# Designing a minibinder against AcuB

The target was the putative acetoin utilization protein AcuB from Aeromonadales.

Target sequence: MPATVSEIMSSRVLGLPPSATLAEARTLMQRHHIRHLPVMEQDKLVGLVSQRDILAAQESSLEQGRNGHFLEQHSLAEIMKTGVTTVSPHAGIREAALYLQKHKYGCLPVVDKGRLVGIVTDSDFVAVAIHLLEVLDNQLNEQDDGFDAGELDELQAGHDGAEYRDDSPS

Starting binder sequence: MRRFTEEEKEFLRDNPDFVRALIEAFRELDEVLEKLKKPKGGSDDEEDRRERESLRARFYRLVEKLFELLEEFRRLKRRRR

The two are predicted to dock like this:
């Protein structure tokens, strides 16, 4: 079972400088199937932008009667979120989950020694949740004497163990 | 550890609240995953955001509950040593 952020994070960090255009960011995100893009000066995280942030900015521009070249004419610096919460790669995954729960953005950059080293998202925690359930399920369902999912229902119905099973151990 | 000892089987028989919590966690995860598969459409972005926030909150409560279940299970195994 994973214990630290470094064990679940995406360590392939793709980012763009704040001077990059919204069009460049959208293209990179589409090509690599990512929904959040760190904005970086060299290795340092300076901001964060999402696909929804870009779409929202484009939609607002069209409502104001601007032309259809908005994404090519504006930079990440103009819409990026700054001062974003980050986490150490050595942090526990339980702590990282609490940060993601409190933040509505769905993305938690991982910083080590001032450098962006990874990203953790809601999707990573879906995998963690499934893994935790598999661990619990395997521990409960690997009985030679028929202890399985049906036995879980039986135990919930009667806690005193009134059904006397054959106690042949192995 | 893939097999339960007699002490672990006794723990499960003696802890119906733990068993209930595990069954609820399985059911809740399945429900959350089904809702995440549904496409989001329509013109009401605020309603979609509220629903997604509620679903995220349920998901992270489930994650915390799963950690608590694992800790409790490990703690009880230590007491039986």
């Amino acid at each position: 079972m994973p214990a630290t952020v470094s064990e679940i994070m995406s360590s392939r960090v793709l980012g763009l400088p704040p001077s990059a255009t919204l069009a460049e960011a959208r293209t990179l995100m589409q090509r690599h199937h990512i929904r959040h893009l760190p904005v970086m000066e060299q290795d340092k995280l300076v901001g964060l932008v999402s696909q929804r942030d870009i779409l929202a900015a484009q939609e607002s521009s069209l409502e104001q009667g601007r032309n259809g070249h908005f994404l090519e004419q504006h930079s990440l610096a103009e819409i990026m979120k700054t001062g974003v919460t980050t986490v150490s790669p050595h942090a526990g995954i339980r702590e990282a989950a609490l940060y993601l729960q409190k933040h509505k953005y769905g993305c938690l950059p991982v910083v080590d020694k001032g450098r962006l080293v990874g990203i953790v998202t809601d999707s990573d925690f879906v995998a963690v949740a499934i893994h935790l359930l598999e661990v619990l399920d395997n521990q409960l369902n690997e009985q030679d004497d028929g202890f399985d999912a049906g036995e879980l229902d039986e135990l919930q119905a009667g806690h005193d163990g009134a059904e006397y099973r054959d106690d042949s151990p192995s | 550890m893939r097999r339960f000892t007699e002490e672990e089987k006794e723990f499960l028989r003696d802890n119906p609240d733990f068993v209930r919590a595990l069954i609820e966690a399985f059911r809740e995860l399945d429900e959350v995953l089904e809702k995440l598969k549904k496409p989001k459409g329509g013109s009401d972005d605020e309603e979609d955001r509220r629903e997604r926030e509620s679903l995220r909150a349920r998901f992270y409560r489930l994650v915390e509950k799963l950690f608590e279940l694992l800790e409790e299970f490990r703690r009880l195994k230590r007491r039986r040593r």

Every structure and binding outcome described here was computationally predicted rather than measured.

## Round 1: F26R

The first mutation replaced F26 in binder helix 2, whose contacts were unknown because the starting design could not be docked reliably. Predicted binding was far stronger, and this variant became the baseline. R26 lay against target L133 and formed a salt bridge with D137, a pairing that probably helped fix the binder's position.

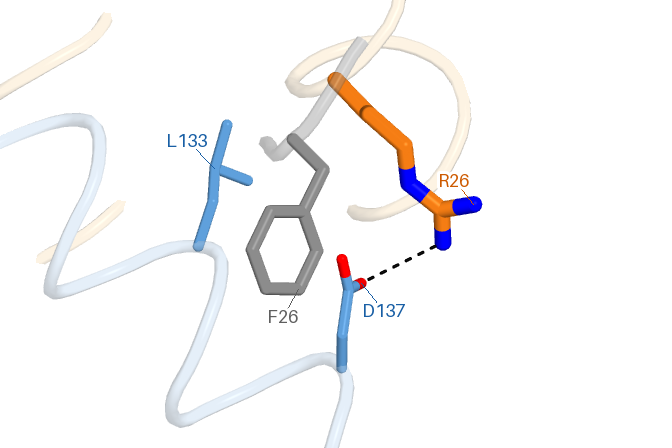
F26R near target L133 and D137, with the old side chain gray, the new one orange and target residues blue. Here and below, any dashes link polar atoms that lie close in one sampled model; the description keeps to bonds found in a majority of the models.

## Round 2: M1S, L12F, R13A, F67M

In the baseline, binder M1 touched target D144, L12 touched L140, R13 had no lasting partner, and F67 in helix 3 met I93, R94 and L132. The four mutations together ranked far lower. The binder shifted, and F12 added target L152 and L155, but S1 lost contact, A13 only grazed H159, and M67 kept just I93. The lost packing may have outweighed the gains.

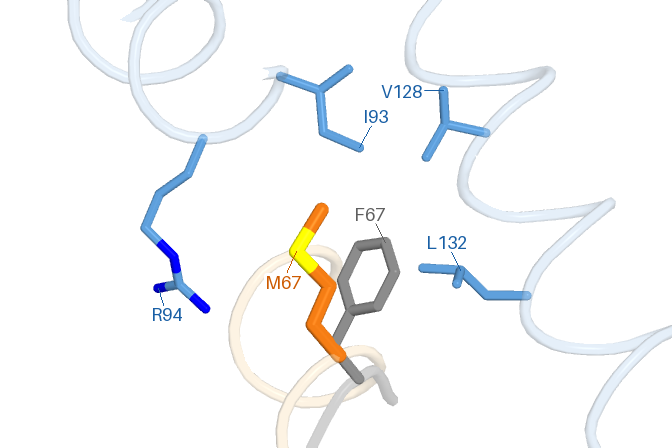
F67M near target I93, R94 and L132, with the old binder overlaid on the new pose.

## Round 3: F4M, L33F, R49F, F67Q

Binder F4 had rested on target Q139 through E142, L33 on V126 and I130, and F67 on I93, R94 and L132, while R49 was free. Computed binding went down sharply, leaving no dependable placement. Disturbing three hydrophobic contact sites at once was the likely cause.

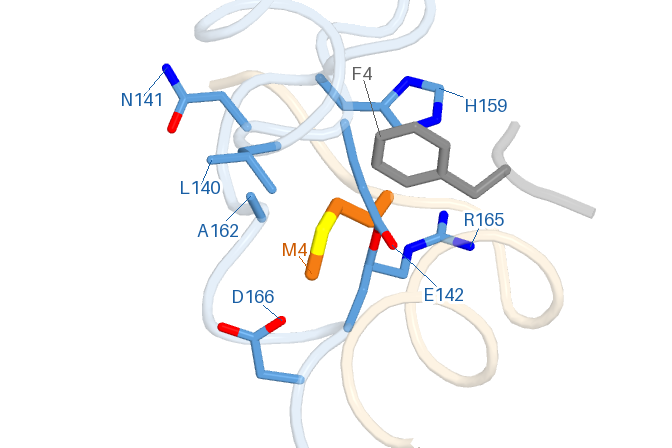
F4M near target L140, N141 and E142, overlaid on the earlier pose.

## Round 4: Y60V

Y60 in binder helix 3 had nestled among target A97, L100, Q101, D122 and F125, hydrogen bonding to D122. Valine was expected to reduce affinity greatly. No reliable complex emerged, presumably because this short side chain could neither fill the site nor supply the hydroxyl.

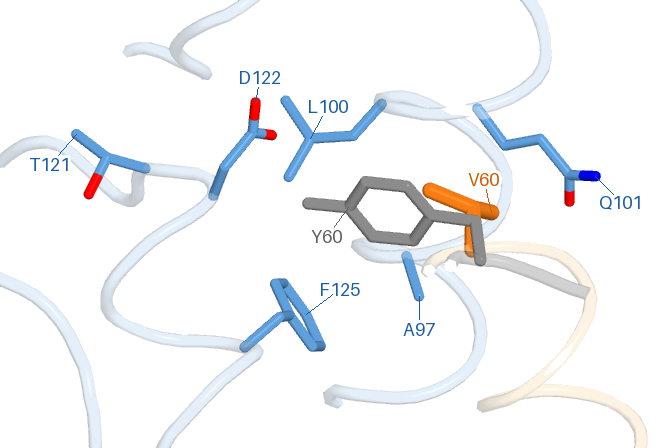
Y60V near target A97, L100, D122 and F125, overlaid on the earlier pose.

## Round 5: F67M

Binder F67, which contacted target I93, R94 and L132, was now mutated alone. The variant ranked lower. M67 lost L132, and as the binder moved, its L33 left target I130 and its L66 left A129. In this background, the ring apparently supported packing beyond its own site.

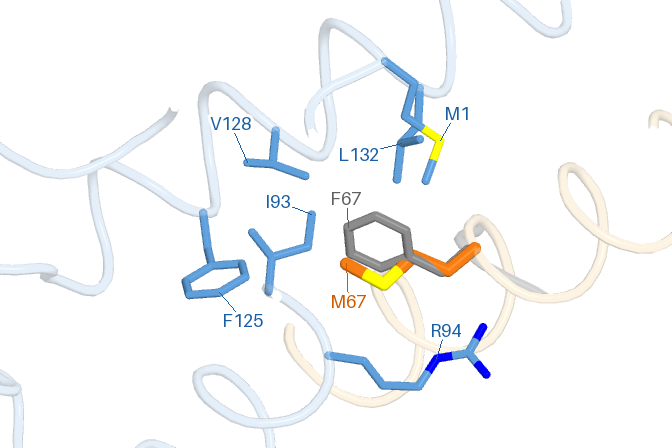
F67M near target I93, R94, F125 and L132, with the old binder overlaid on the new pose.

## Round 6: F4I, R56S

Binder F4 had covered target Q139 through E142, while R56 made a salt bridge with D122 and a hydrogen bond to the L100 backbone. Predicted binding was weaker. I4 retained only N141, S56 had no lasting contact, and a shift brought binder D44 near target E59. Lost contacts and repulsion between these acids could both have contributed.

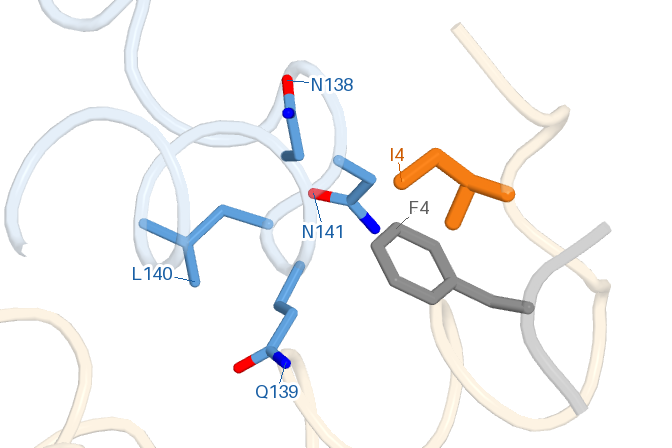
F4I near target N138 through N141, with the old binder overlaid on the new pose.

## Round 7: E64Q

E64 in binder helix 3 had formed a salt bridge with target R94. With glutamine, computed binding was essentially unchanged, and the baseline stayed. Q64 hydrogen bonded to the side chain and backbone of R94 and touched target L98. In the shifted pose, binder E68 gained a salt bridge to R94, plausibly compensating for the missing charge.

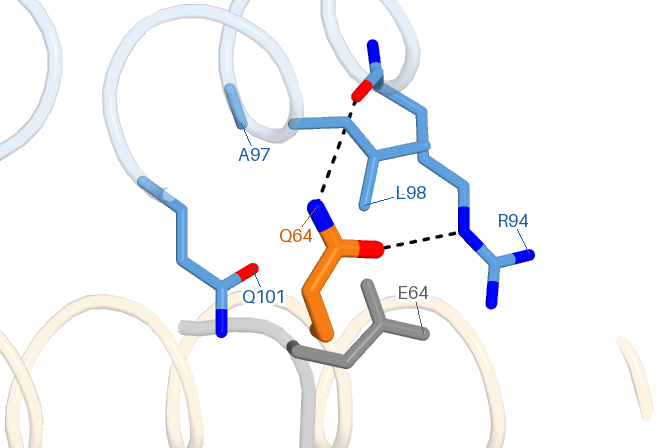
E64Q near target R94, A97, L98 and Q101.

## Round 8: R3Y, E6S, R13Y, L69F

R3, E6 and R13 in binder helix 1 had no persistent target contacts, and L69 only brushed target L136. The combination ranked lower. The helix 1 replacements stayed unengaged and F69 settled onto L136, but the binder moved and its L12 lost target L140. That loss may have mattered, although no single mutation could be blamed.

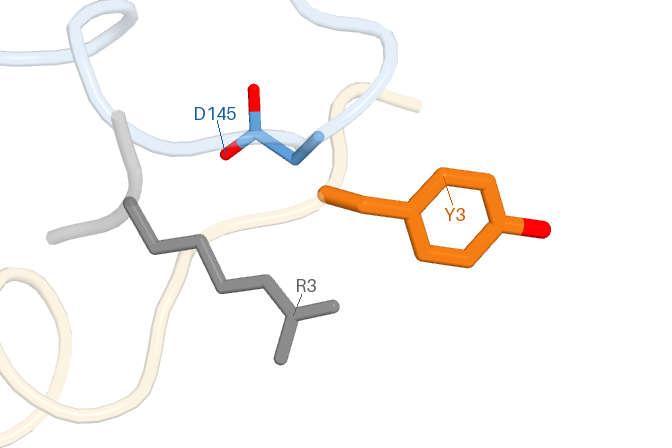
R3Y near target D145, with the old binder overlaid on the new pose.

## Round 9: M1S, I23R

The binder's terminal M1 had touched target D144, while I23 in helix 2 had no regular partner. Computed binding went up, and both mutations entered the baseline. The pose changed, but neither new residue engaged the target consistently, so the contacts did not explain the gain.

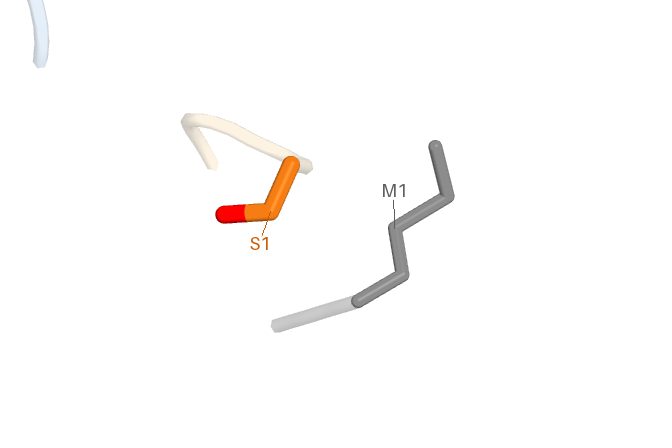
M1S, with the old binder overlaid on the new pose and no target residue close enough to draw.

## Round 10: E8R, L66I, F67M, L70F

Binder E8 had grazed target Q139. In helix 3, L66 met target A129 and L132, F67 met I93, R94 and L132, and L70 skimmed the target's M1, L132 and L136. The set was expected to enhance affinity and became the baseline.

R8 hydrogen bonded to the backbone of target N138 and L140 and lay along Q139, L140, N141 and D144. I66 added target L133, M67 traded L132 for F125, and F70 covered L132, V135 and L136. As the binder shifted, its F73 gained target L136, while L22 lost L140 and F59 lost A129. The new hydrogen bonds and fuller hydrophobic packing may together have offset F67M, which had been unfavorable alone.

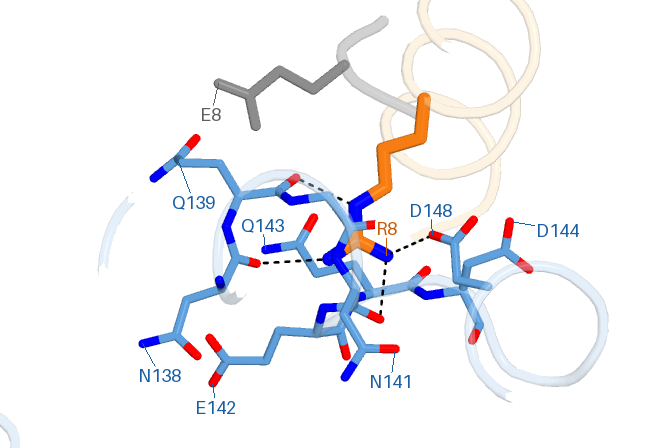
E8R near target N138, Q139, L140, N141 and D144.

## Round 11: A25M

A25 in binder helix 2 had made glancing contact with target L133. Methionine ranked about level and was not kept. M25 still only brushed L133, while binder L69 gained packing against target L136 and binder R26 lost its packing against L133. These changes may have cancelled out.

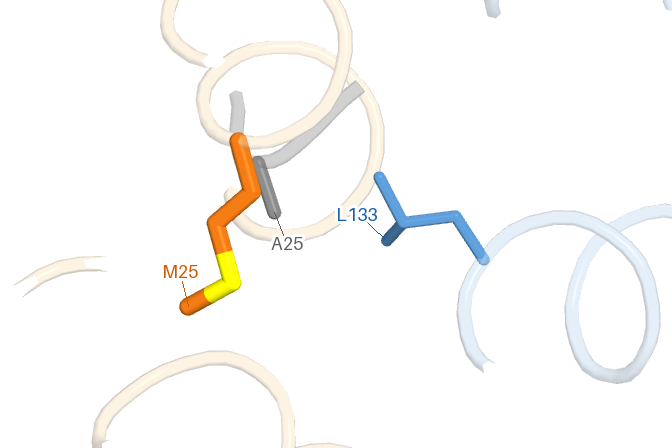
A25M beside target L133.

## Round 12: D45S, V63L

Binder D45 sat in a loop without a target partner, and V63 lightly touched target F125 and A129. Predicted binding hardly changed, so the baseline remained. S45 stayed free, L63 pressed more fully against both residues, and binder F59 regained A129. Extra packing here seemed to add little.

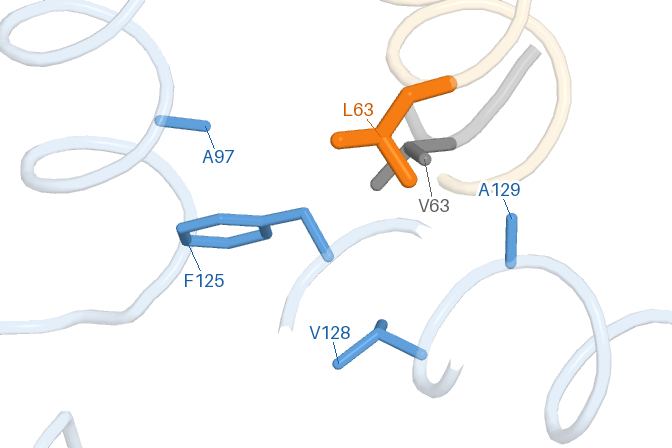
V63L near target A97, F125, V128 and A129.

## Round 13: F18E, R61K

F18 in binder helix 2 had leaned on target L140, whereas R61 was unengaged. Computed binding went down. E18 lost L140, K61 merely grazed target Q101, and binder F73 lost Q139. The likeliest cost was replacing a hydrophobic partner for leucine with a carboxylate.

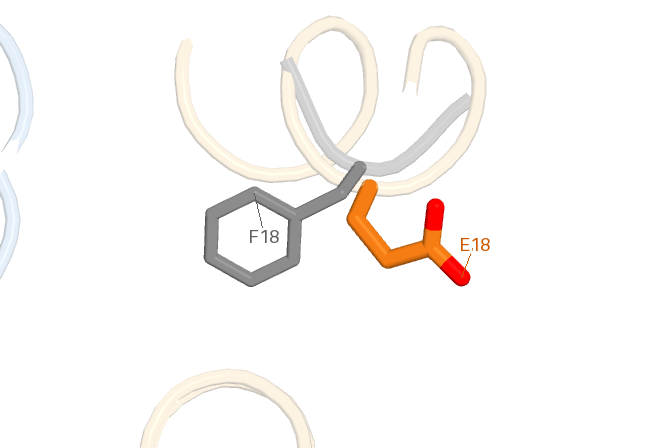
F18E, with the old binder overlaid on the new pose and no target residue close enough to draw.

## Round 14: K37E, E64I

Binder K37 had no lasting contact, and E64 paired with target R94. The variant ranked about the same and was not carried forward. In a shifted pose, E37 stayed free and I64 lay against target R94 and L98. As with glutamine, other contacts appeared able to replace this salt bridge.

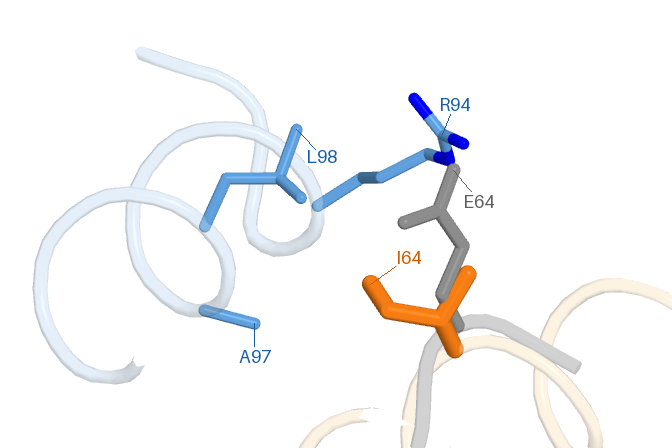
E64I near target R94, A97 and L98.

## Round 15: F18R, L22Y, R23Q, L33E

Along binder helix 2, F18 had touched target L140, L22 touched L136, L33 touched V126, and R23 was free. Predicted binding was much weaker. Y22 added target L133 and a hydrogen bond to D137, but R18 lost L140, Q23 stayed free, and E33 placed a charge against nonpolar V126. The binder also shifted, costing its R26 the packing on L133 and its E71 a salt bridge to target R94. Charging two hydrophobic positions probably outweighed the tyrosine's new contacts.

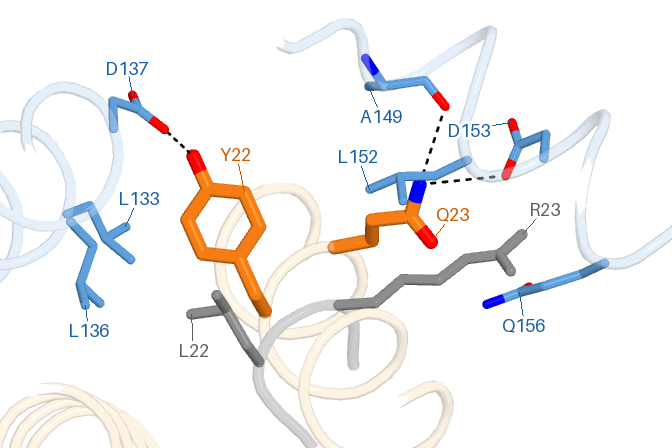
L22Y and R23Q near target L133, L136 and D137.

## Round 16: F59W, Y60H

Binder F59 had rested on target F125 and V126, beside Y60 in its site among A97, L100, Q101, D122 and F125. The pair ranked far lower and gave no trustworthy pose. Histidine, like valine, may have been too short to replace tyrosine, though the bulkier W59 could also have interfered.

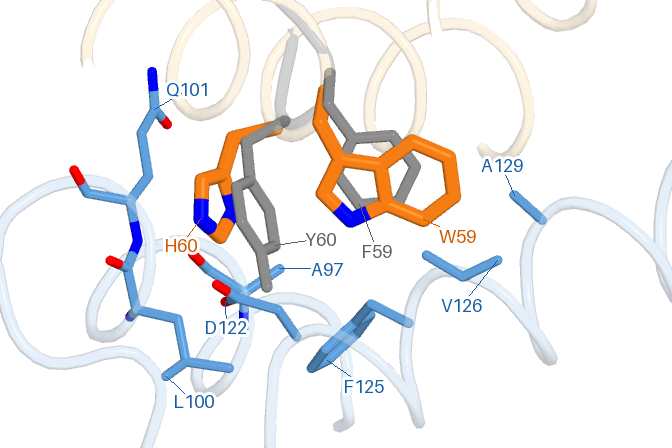
F59W and Y60H near target L100, D122, F125 and V126, overlaid on the earlier pose.

## Round 17: R26Y, D30G, R56Q, M67W

Binder R26 and R56 had formed salt bridges with target D137 and D122, respectively. M67 met target I93, R94 and F125, and D30 was unengaged. These mutations were expected to reduce affinity severely, and the binder could not be placed with confidence. Losing both salt bridges was a plausible cause, perhaps compounded by a helix-loosening glycine and a crowded tryptophan.

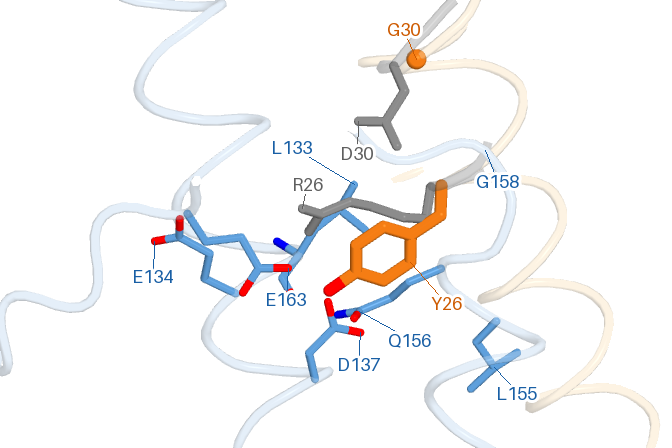
R26Y and D30G near target L133, E134 and D137, overlaid on the earlier pose.

## The best design

The round 10 design ranked highest overall, far above the start, and had a confidently predicted interface. It carried M1S, E8R, I23R, F26R, L66I, F67M and L70F.

Final binder sequence: SRRFTEERKEFLRDNPDFVRALREARRELDEVLEKLKKPKGGSDDEEDRRERESLRARFYRLVEKIMELFEEFRRLKRRRR

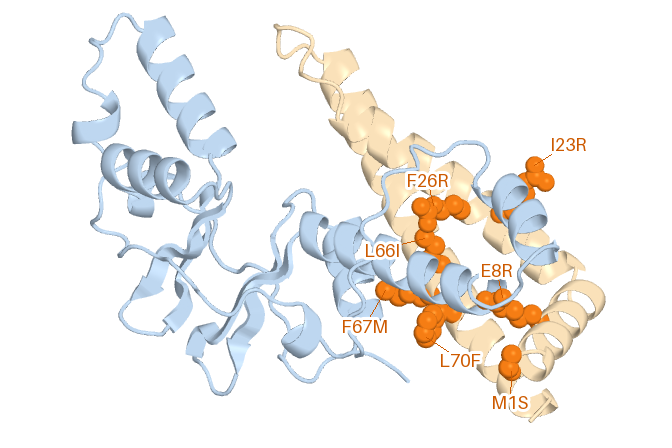
The final complex, with the target pale blue, the binder pale orange and side chains that differ from the start as orange spheres.

## What AcuB wants from a binder

The predictions favored a hydrophobic face along the target helix from F125 to L140, supplied by binder F11, L12, F18, L22, L29, L33, F59, I66, M67, F70 and F73. Polar anchors flanked it. Arginine at binder position 26, facing target D137, was the clearest single gain. Position 60 favored tyrosine, which combined broad packing with a hydrogen bond to target D122. Binder R56, also paired with D122, and R8, reaching the target backbone at N138 and L140, appeared useful but were only changed alongside other residues.

Binder E64, E68 and E71 formed salt bridges with target R94, although position 64 also tolerated glutamine or isoleucine. Larger side chains at binder positions 25 and 63 brought no clear benefit. The predictions disfavored shrinking Y60, making F67M alone, and combinations that removed R26 or R56 or put charges at hydrophobic positions 18 and 33.